Target, a DAC domain-containing protein from Pseudomonas: MTCKISDFPLTLLKLTNANKKKQFTGLGIVFYNDLQSLPITALGSTATPKPELPISRIDTIACTLALLSDLQSPWHDGFHLININSQTLTHISQFLAPPLDHLPDDKSTRPSGARLMTAMLSSMVSGINCIGVLNTSGEIIIYKNGKASKEAALPYE

Starting design, a 65-residue minibinder: MSPYGKFPTREALKKAIKWVREYGEAKGKTLLEVLDKDPDPFVVPVKEAYEAIGEEEAYKILEER

Backbone model:
């Protein structure tokens, strides 16, 4: 299934939610245009994951992310990276360390946890198209240019 | 087996610890308060690595640029 670039993040997160397991930990995904300048560092196992990266079929990506985001997986921490232009999962389990100097002074507009704050700040980094977060309750948040849009991933079909 | 928990290098852990400290400061909390009490899965691997390296090495890392 090929998806429009603008629809791909939400479509993928909905598919991932449909495949989540009992011990799903939530996940964050970086949808990037340009890998080279991203503020990332490696986290998690150095073992080769199965299936091997890169992965370009949206259904396979969704199943893989659901498996990776289970508490028993060695890669359930951090963010996974997708090239938005090729719609390809290229990296998993990255620690994302965006600059904190764009954080809103008004605390009421700040995300409440580290994962969401990292996602908001990273969405303003050059080379990142947007950041998607799927929490354990199935809520989807997409950050683009520091702005959130929310949608519940509905289980109907 | 990495001496830095799930971080493959000292530099990777240094970047992560400093980020969590700055994150804590933005919330009015010290690094240790964040590591002790924040269950966020983005914080937990930093806590585990901090515990693995011990306080002496952690203080060295925090004093570096």
């Amino acid at each position: 299934m090929t998806c429009k670039i603008s629809d791909f993040p939400l479509t993928l997160l909905k598919l991932t939610n449909a495949n989540k397991k009992k011990q799903f930990t939530g996940l964050g995904i970086v949808f990037y245009n340009d890998l080279q300048s991203l503020p990332i560092t490696a986290l998690g196992s150095t073992a080769t994951p199965k299936p091997e990266l890169p992965i370009s079929r949206i259904d396979t990506i969704a199943c893989t992310l659901a498996l990776l985001s289970d508490l028993q997986s060695p890669w359930h921490d951090g963010f996974h990276l997708i090239n938005i232009n090729s719609q390809t999962l290229t990296h998993i389990s990255q620690f994302l360390a965006p600059p904190l100097d764009h954080l809103p002074d008004d605390k009421s507009t700040r995300p409440s946890g580290a994962r969401l704050m990292t996602a908001m700040l990273s969405s303003m980094v050059s080379g990142i198209n947007c950041i998607g977060v799927l929490n354990t309750s199935g809520e989807i948040i997409i950050y683009k240019n520091g702005k959130a849009s929310k949608e519940a991933a509905l289980p109907y079909e | 087996m990495s001496p830095y928990g799930k971080f493959p290098t000292r530099e990777a852990l240094k970047k992560a610890i400093k980020w969590v400290r700055e994150y804590g400061e933005a919330k009015g909390k010290t690094l240790l308060e964040v590591l002790d009490k924040d269950p966020d899965p983005f914080v937990v691997p930093v806590k585990e690595a901090y515990e693995a390296i011990g306080e002496e090495e952690a203080y060295k890392i925090l004093e570096e640029r």

The site spanned the target's strand residues T41, A42, F95 and L96, its helical residues A114, R115, M117 and T118, and neighbouring loops. In the starting model, the binder's first helix laid A16, W19 and Y23 across this surface. One binder loop placed F42 among target F79, F95, L96, A114, R115 and T118, while another brought K6 and F7 to the region around target L43 and D77. All structures and binding effects described here, however plausible, were computed and not measured.

Each round mutated the template, meaning the best design up to that point, and the variant was compared with it.

Round 1 tried F7V+A16K+K27H, and predicted binding went down. In the template, binder F7 had rested on target L43 and F95, A16 on F95, and K27 had hydrogen-bonded to the backbone of target S112. The variant could not be placed reliably. Shrinking one hydrophobic side chain and putting a charge beside F95 may both have hurt.

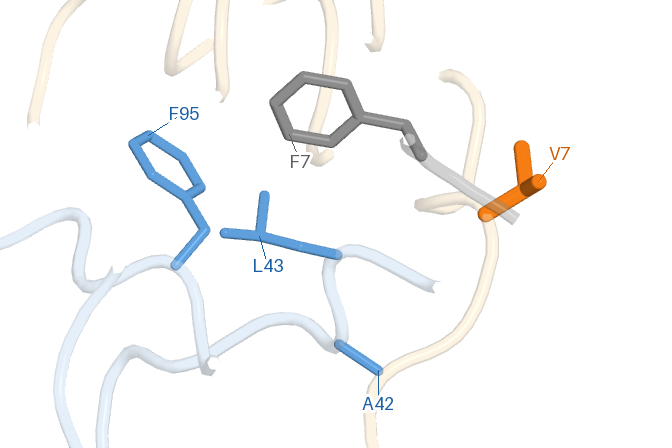
F7V near target A42, L43 and F95, with the old side chain gray, the new one orange and target residues blue. Throughout, dashed lines are the polar contacts of just the one model drawn; the discussion ignores those that don't recur across predictions.

Round 2 tried K15R+A16P+I17L, and of the two designs, the better predicted binder was the variant. All three positions lay in the first helix. Binder K15 had made no lasting contact, whereas R15 lay against target A97 and hydrogen-bonded to its backbone. P16 kept the contact with target F95 and added T41, while L17, like I17, stayed off the target. Binder F7 also reached T41, although P8 lost target A42. Arginine's reach and proline's compact ring were both plausible contributors. The variant became the template.

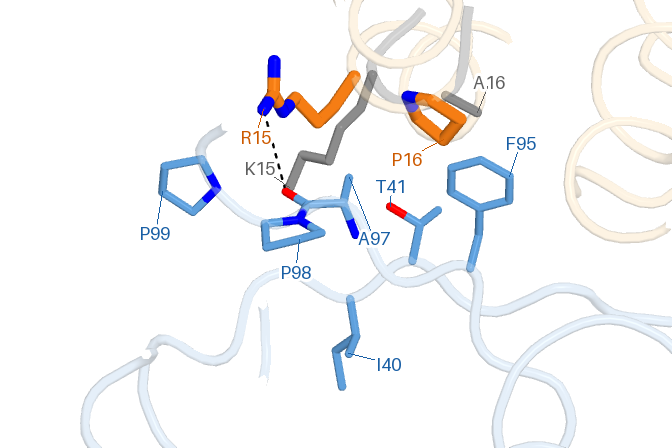
K15R and A16P beside target T41, F95 and A97.

In round 3, A12L+P16Q+V46Y seemed to diminish predicted affinity sharply. Binder A12 had only grazed target T41, P16 had sat on T41 and F95, and V46, in the third helix, had met F95. No trustworthy complex emerged. Every replacement was larger, so crowding along these target strands was a possible cause.

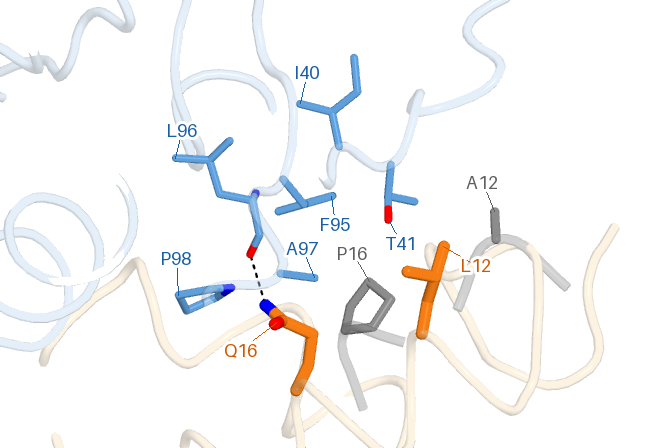
P16Q and A12L near target T41, F95 and A97.

With V20Y+P41Y+F42A in round 4, the binder was expected to bind less tightly. Binder V20 and P41 had made only glancing contacts; Y20 now met target F95 and A114, and Y41 reached target T25. Binder A42, however, kept only target A114 and R115, giving up F79, F95, L96 and T118. The tyrosines may have been unable to compensate for the emptied pocket.

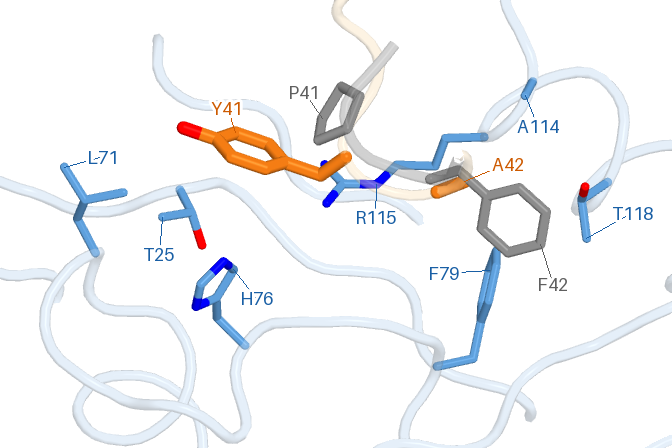
F42A and P41Y with target T25, F79, A114, R115 and T118.

Round 5 brought P16L+E22W+V46I, and the variant's computed affinity was far lower than the template's. Binder P16 and V46 had both touched target F95, and E22 had leaned on target L100. The model gave no dependable arrangement for the variant. Greasier side chains might have been expected to suit these partners, but their size or shape may not have fitted.

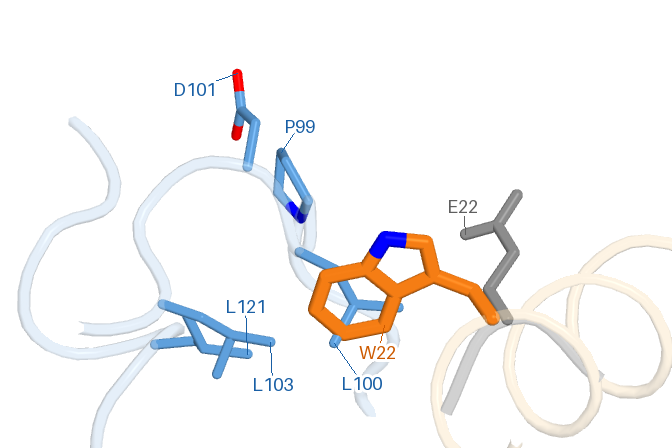
E22W near target P99, L100 and L103, with the variant laid onto the earlier design's pose.

Round 6 tested K6E alone, and predicted binding fell steeply. Binder K6, in the N-terminal loop, had formed a salt bridge with target D77 and a backbone-to-backbone hydrogen bond with target G44. With glutamate, the binder had no well-defined placement. The likeliest explanation was that the charge reversal turned attraction to D77 into repulsion.

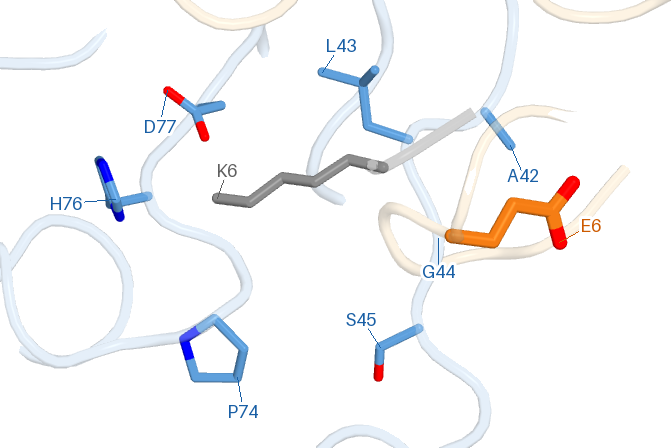
K6E near target G44, P74 and D77, with the variant laid onto the earlier design's pose.

Between the template and round 7's F7K+Y23F variant, the prediction favored the template. Binder F7 had covered target T41, L43 and F95, but K7 merely brushed target T46. Binder F23 kept the tyrosine's packing on target G113, A114 and M117 but, lacking the hydroxyl, lost the hydrogen bond to the A114 backbone. The binder's first residues found new contacts while K6 lost both G44 and D77, suggesting that F7 had helped hold this loop in place.

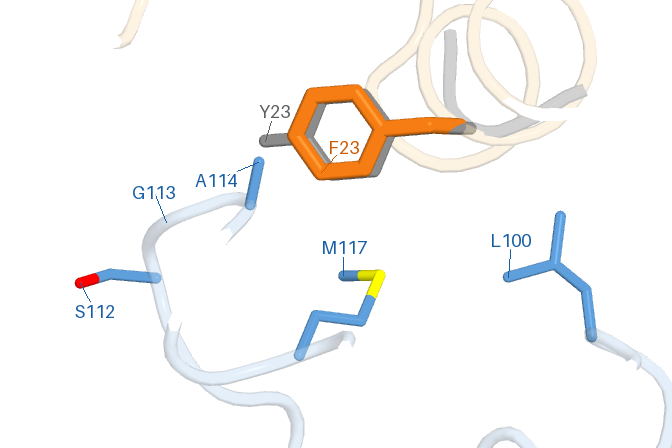
Y23F beside target G113, A114 and M117.

In round 8, E22D seemed to leave predicted affinity about intact. The shorter acid still touched target L100, and binder W19 picked up target A114. This helix position apparently did not need glutamate's extra length. The template was kept.

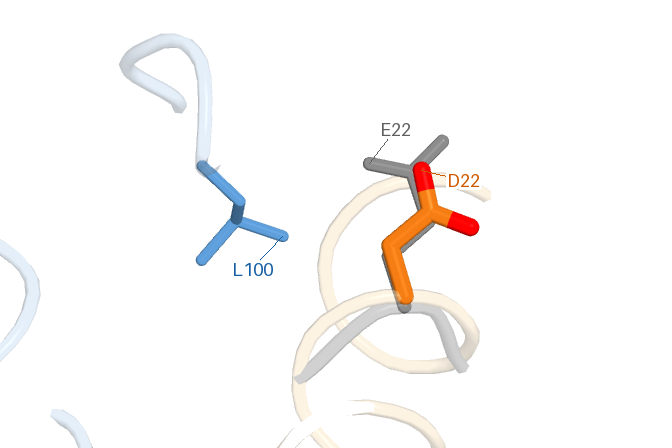
E22D next to target L100.

With P16F+F42M in round 9, the binder was expected to bind much less tightly. Binder P16 and F42 had both contacted target F95, and the variant's position on the target was left uncertain. A bulky ring at 16 may have clashed, or the flexible methionine may have filled the pocket poorly; the round could not separate these.

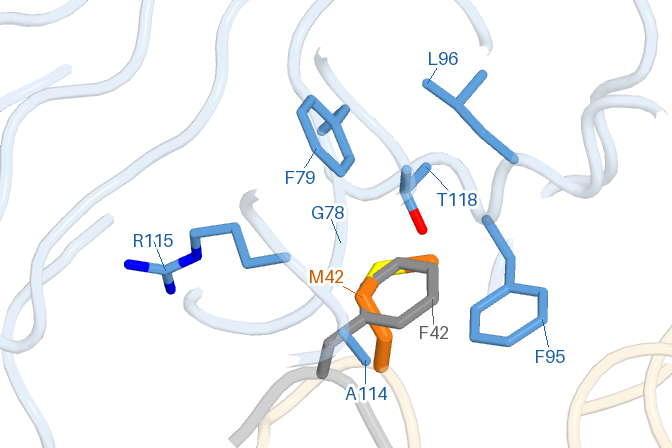
F42M among target F79, F95, L96, R115 and T118.

Round 10 made W19H, and the variant's modelled affinity was lower than the template's. Histidine kept the contacts with target A97, P98 and L100, along with the hydrogen bond to the P98 backbone. It no longer reached target T118, and binder P16 lost target T41. Since the hydrogen bond survived, tryptophan's advantage probably lay in its larger, more hydrophobic ring.

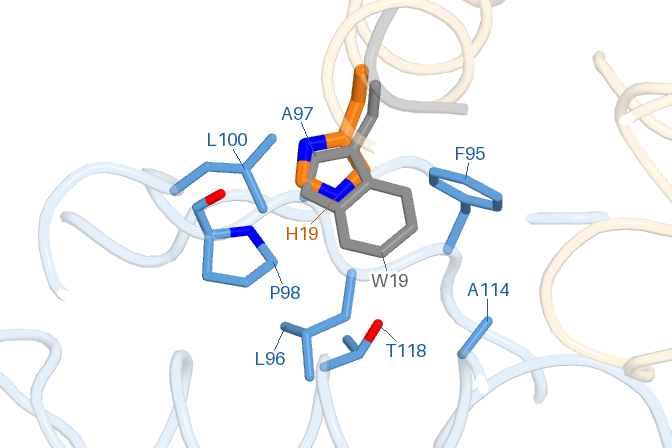
W19H with target A97, P98, L100 and T118.

Round 11 combined F7W+A12L+Y23W, and predicted binding went far down. Binder W7 stayed on target L43 and F95 and hydrogen-bonded to T41, while L12 met target A42. Binder W23 left target G113, A114 and M117 for L100 and L103, forfeiting the tyrosine's hydrogen bond. Binder R15 also lost its bond to target A97, and W19 and E22 lost packing. The added bulk may have shifted the first helix.

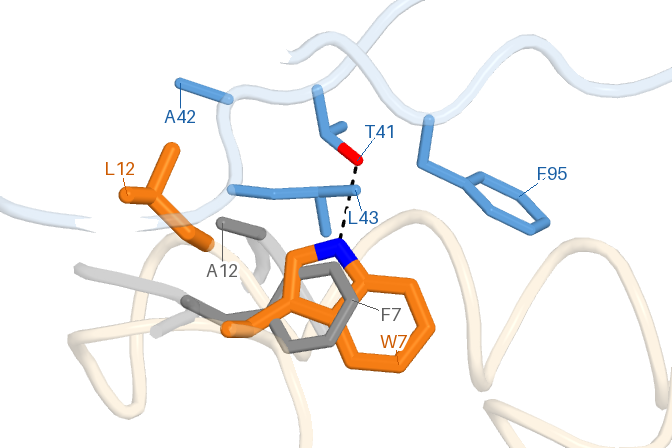
F7W and A12L near target T41, A42, L43 and F95.

Round 12 set P8M+W19M against the template, and the template was by far the better predicted binder. Binder P8 had hardly touched target A42 and G44, whereas W19 had been seated against the target's A97–L100 loop. No credible pose was found. Methionine offered neither the broad ring nor its NH donor, though removing proline could also have loosened the binder's loop.

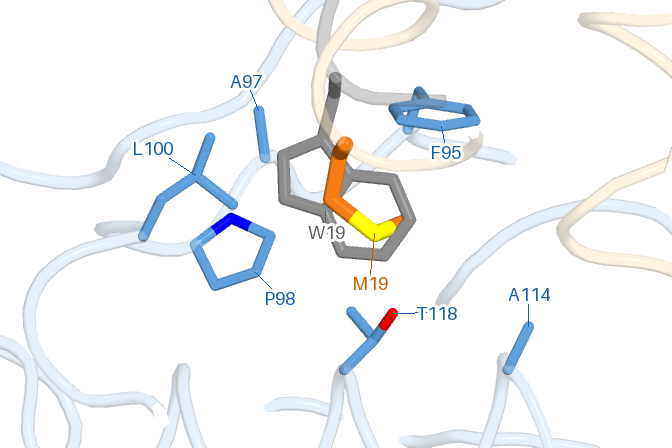
W19M near target A97, P98, L100 and T118.

In round 13, P16H+Y23L+K27R seemed to weaken predicted affinity greatly, and the modelled complex was too uncertain to read. Histidine put a larger ring where binder P16 had met target T41 and F95. Leucine could not make binder Y23's side-chain hydrogen bond to target A114, and arginine kept the positive charge near target S112. Any of them could have contributed.

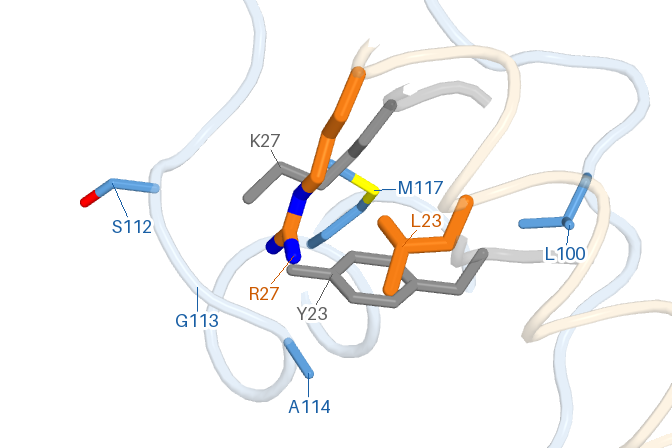
Y23L and K27R near target S112, A114 and M117.

With F42Q in round 14, the binder was expected to bind much more tightly. Glutamine gave up target F79 but still packed against F95, A114, R115 and T118, and it hydrogen-bonded to T118 and the L96 backbone. Binder P41 settled onto target R115, while W19 lost target T118, E22 lost L100 and Y23 lost G113. The pocket, despite its aromatic lining, held polar groups that phenylalanine could not satisfy, which probably explained the gain. This variant became the template.

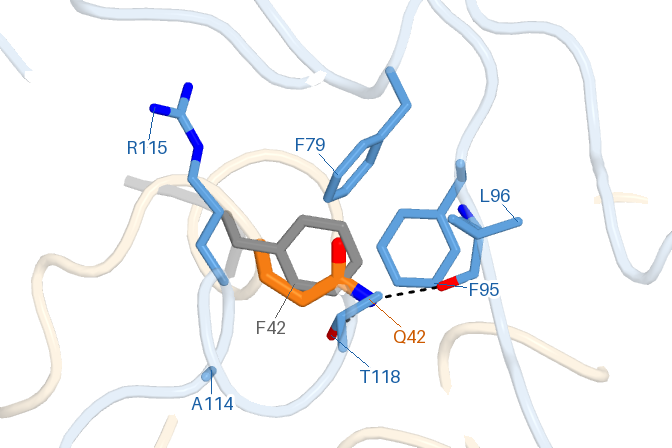
F42Q among target F95, L96, A114, R115 and T118.

Round 15 tried K6A+W19E+Q42Y, and the variant's computed affinity was far below the template's. The mutations removed the charge with which binder K6 paired with target D77, the ring of W19 that lay on target P98, and the amide of Q42 that bridged target L96 and T118. With no reliable pose and all these changes at once, the loss could not be apportioned.

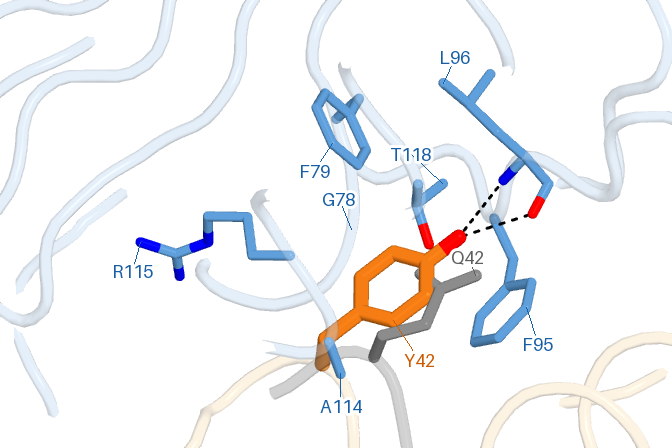
Q42Y near target F79, F95, L96 and T118.

Round 16 tested V46L, and predicted binding stayed roughly put. Leucine touched target F95 as valine had, and the backbone of binder A26 formed a hydrogen bond with target R110. This third-helix position seemed to accept a slightly larger aliphatic side chain without profiting from it. The template was unchanged.

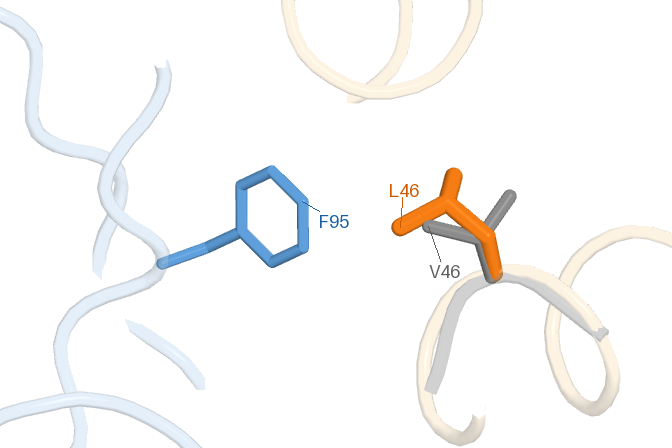
V46L against target F95.

Of the template and round 17's W19T+Q42S variant, the template was predicted to bind much better. Binder T19 kept only target A97, and S42 only target A114, so the hydrogen bonds from these positions to target P98, L96 and T118 vanished. Binder Y23 swapped its bond to A114 for one to T118. Both replacements were polar, but probably too short to reach the old partners.

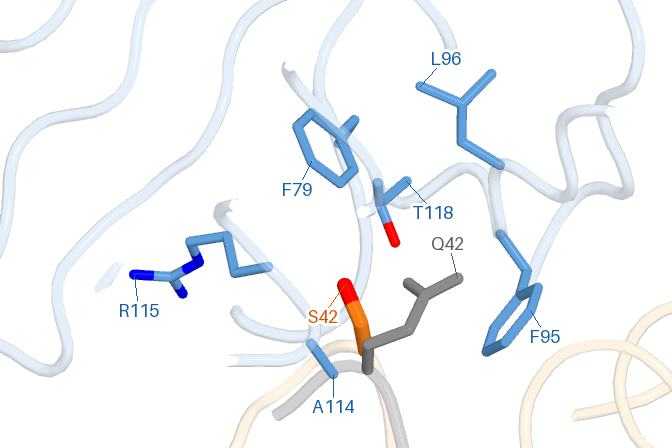
Q42S with target F95, L96, A114 and T118.

In round 18, K27E+V44Q seemed to enhance predicted affinity. Binder K27, in the first helix, had by then only skimmed target S112, whereas E27 formed a salt bridge with target R110. The backbone of binder A26 also bonded to R110. Position 44, in the binder's third helix, made no persistent contact as either valine or glutamine. The new charge pair was the likelier cause, though it was not tested alone. Both mutations were carried forward.

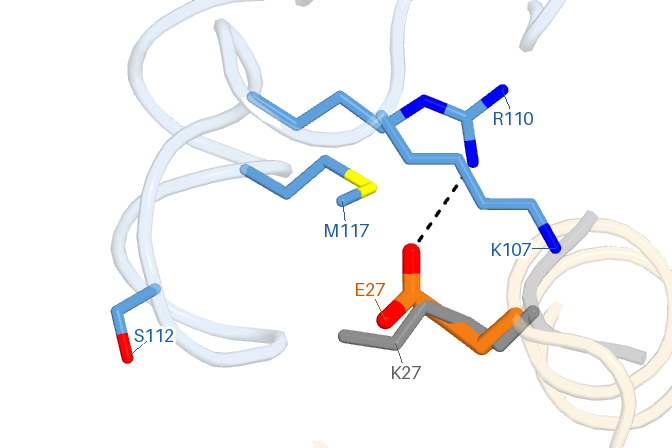
K27E near target K107, R110 and S112.

The best design overall carried K15R+A16P+I17L+K27E+F42Q+V44Q. It had a confidently modelled interface and was predicted to bind far better than the starting design.

Final sequence: MSPYGKFPTREALKRPLKWVREYGEAEGKTLLEVLDKDPDPQVQPVKEAYEAIGEEEAYKILEER

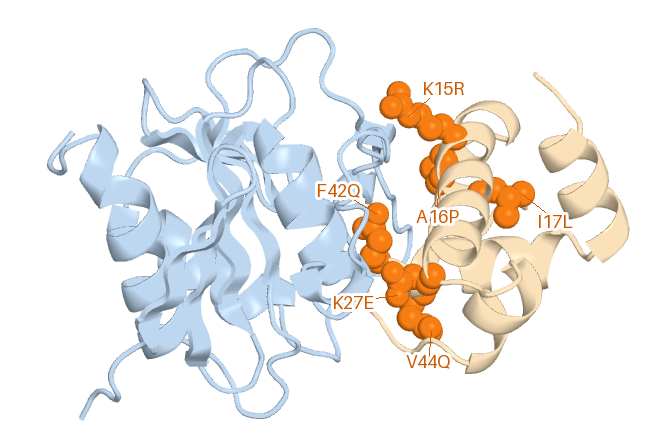
The whole final complex, with the target pale blue, the binder pale orange and side chains that differ from the start as orange spheres.

Overall, the predictions favored a binder that paired hydrophobic packing around target F95 with hydrogen bonds to exposed target backbone. The clearest single-mutation evidence supported glutamine at binder position 42, reaching target L96 and T118; tryptophan at 19, covering target A97, P98 and L100; and lysine at 6, facing target D77. Combined mutations gave less direct support for binder F7 on target L43 and F95, Y23 bonded to target A114, R15 bonded to target A97, and E27 opposite target R110. Binder D40, never varied, bonded to the backbone of target A114 and R115.

Binder position 16 appeared to need a compact residue, since every variant with something larger than proline fared worse, though always alongside other mutations. Position 22 tolerated aspartate and position 46 leucine. The predictions argued against an acid at binder position 6, smaller side chains at 19, very short ones at 42, and loss of the tyrosine at 23. Binder E48 remained close to the like-charged target D77, a possible repulsion that no round tested.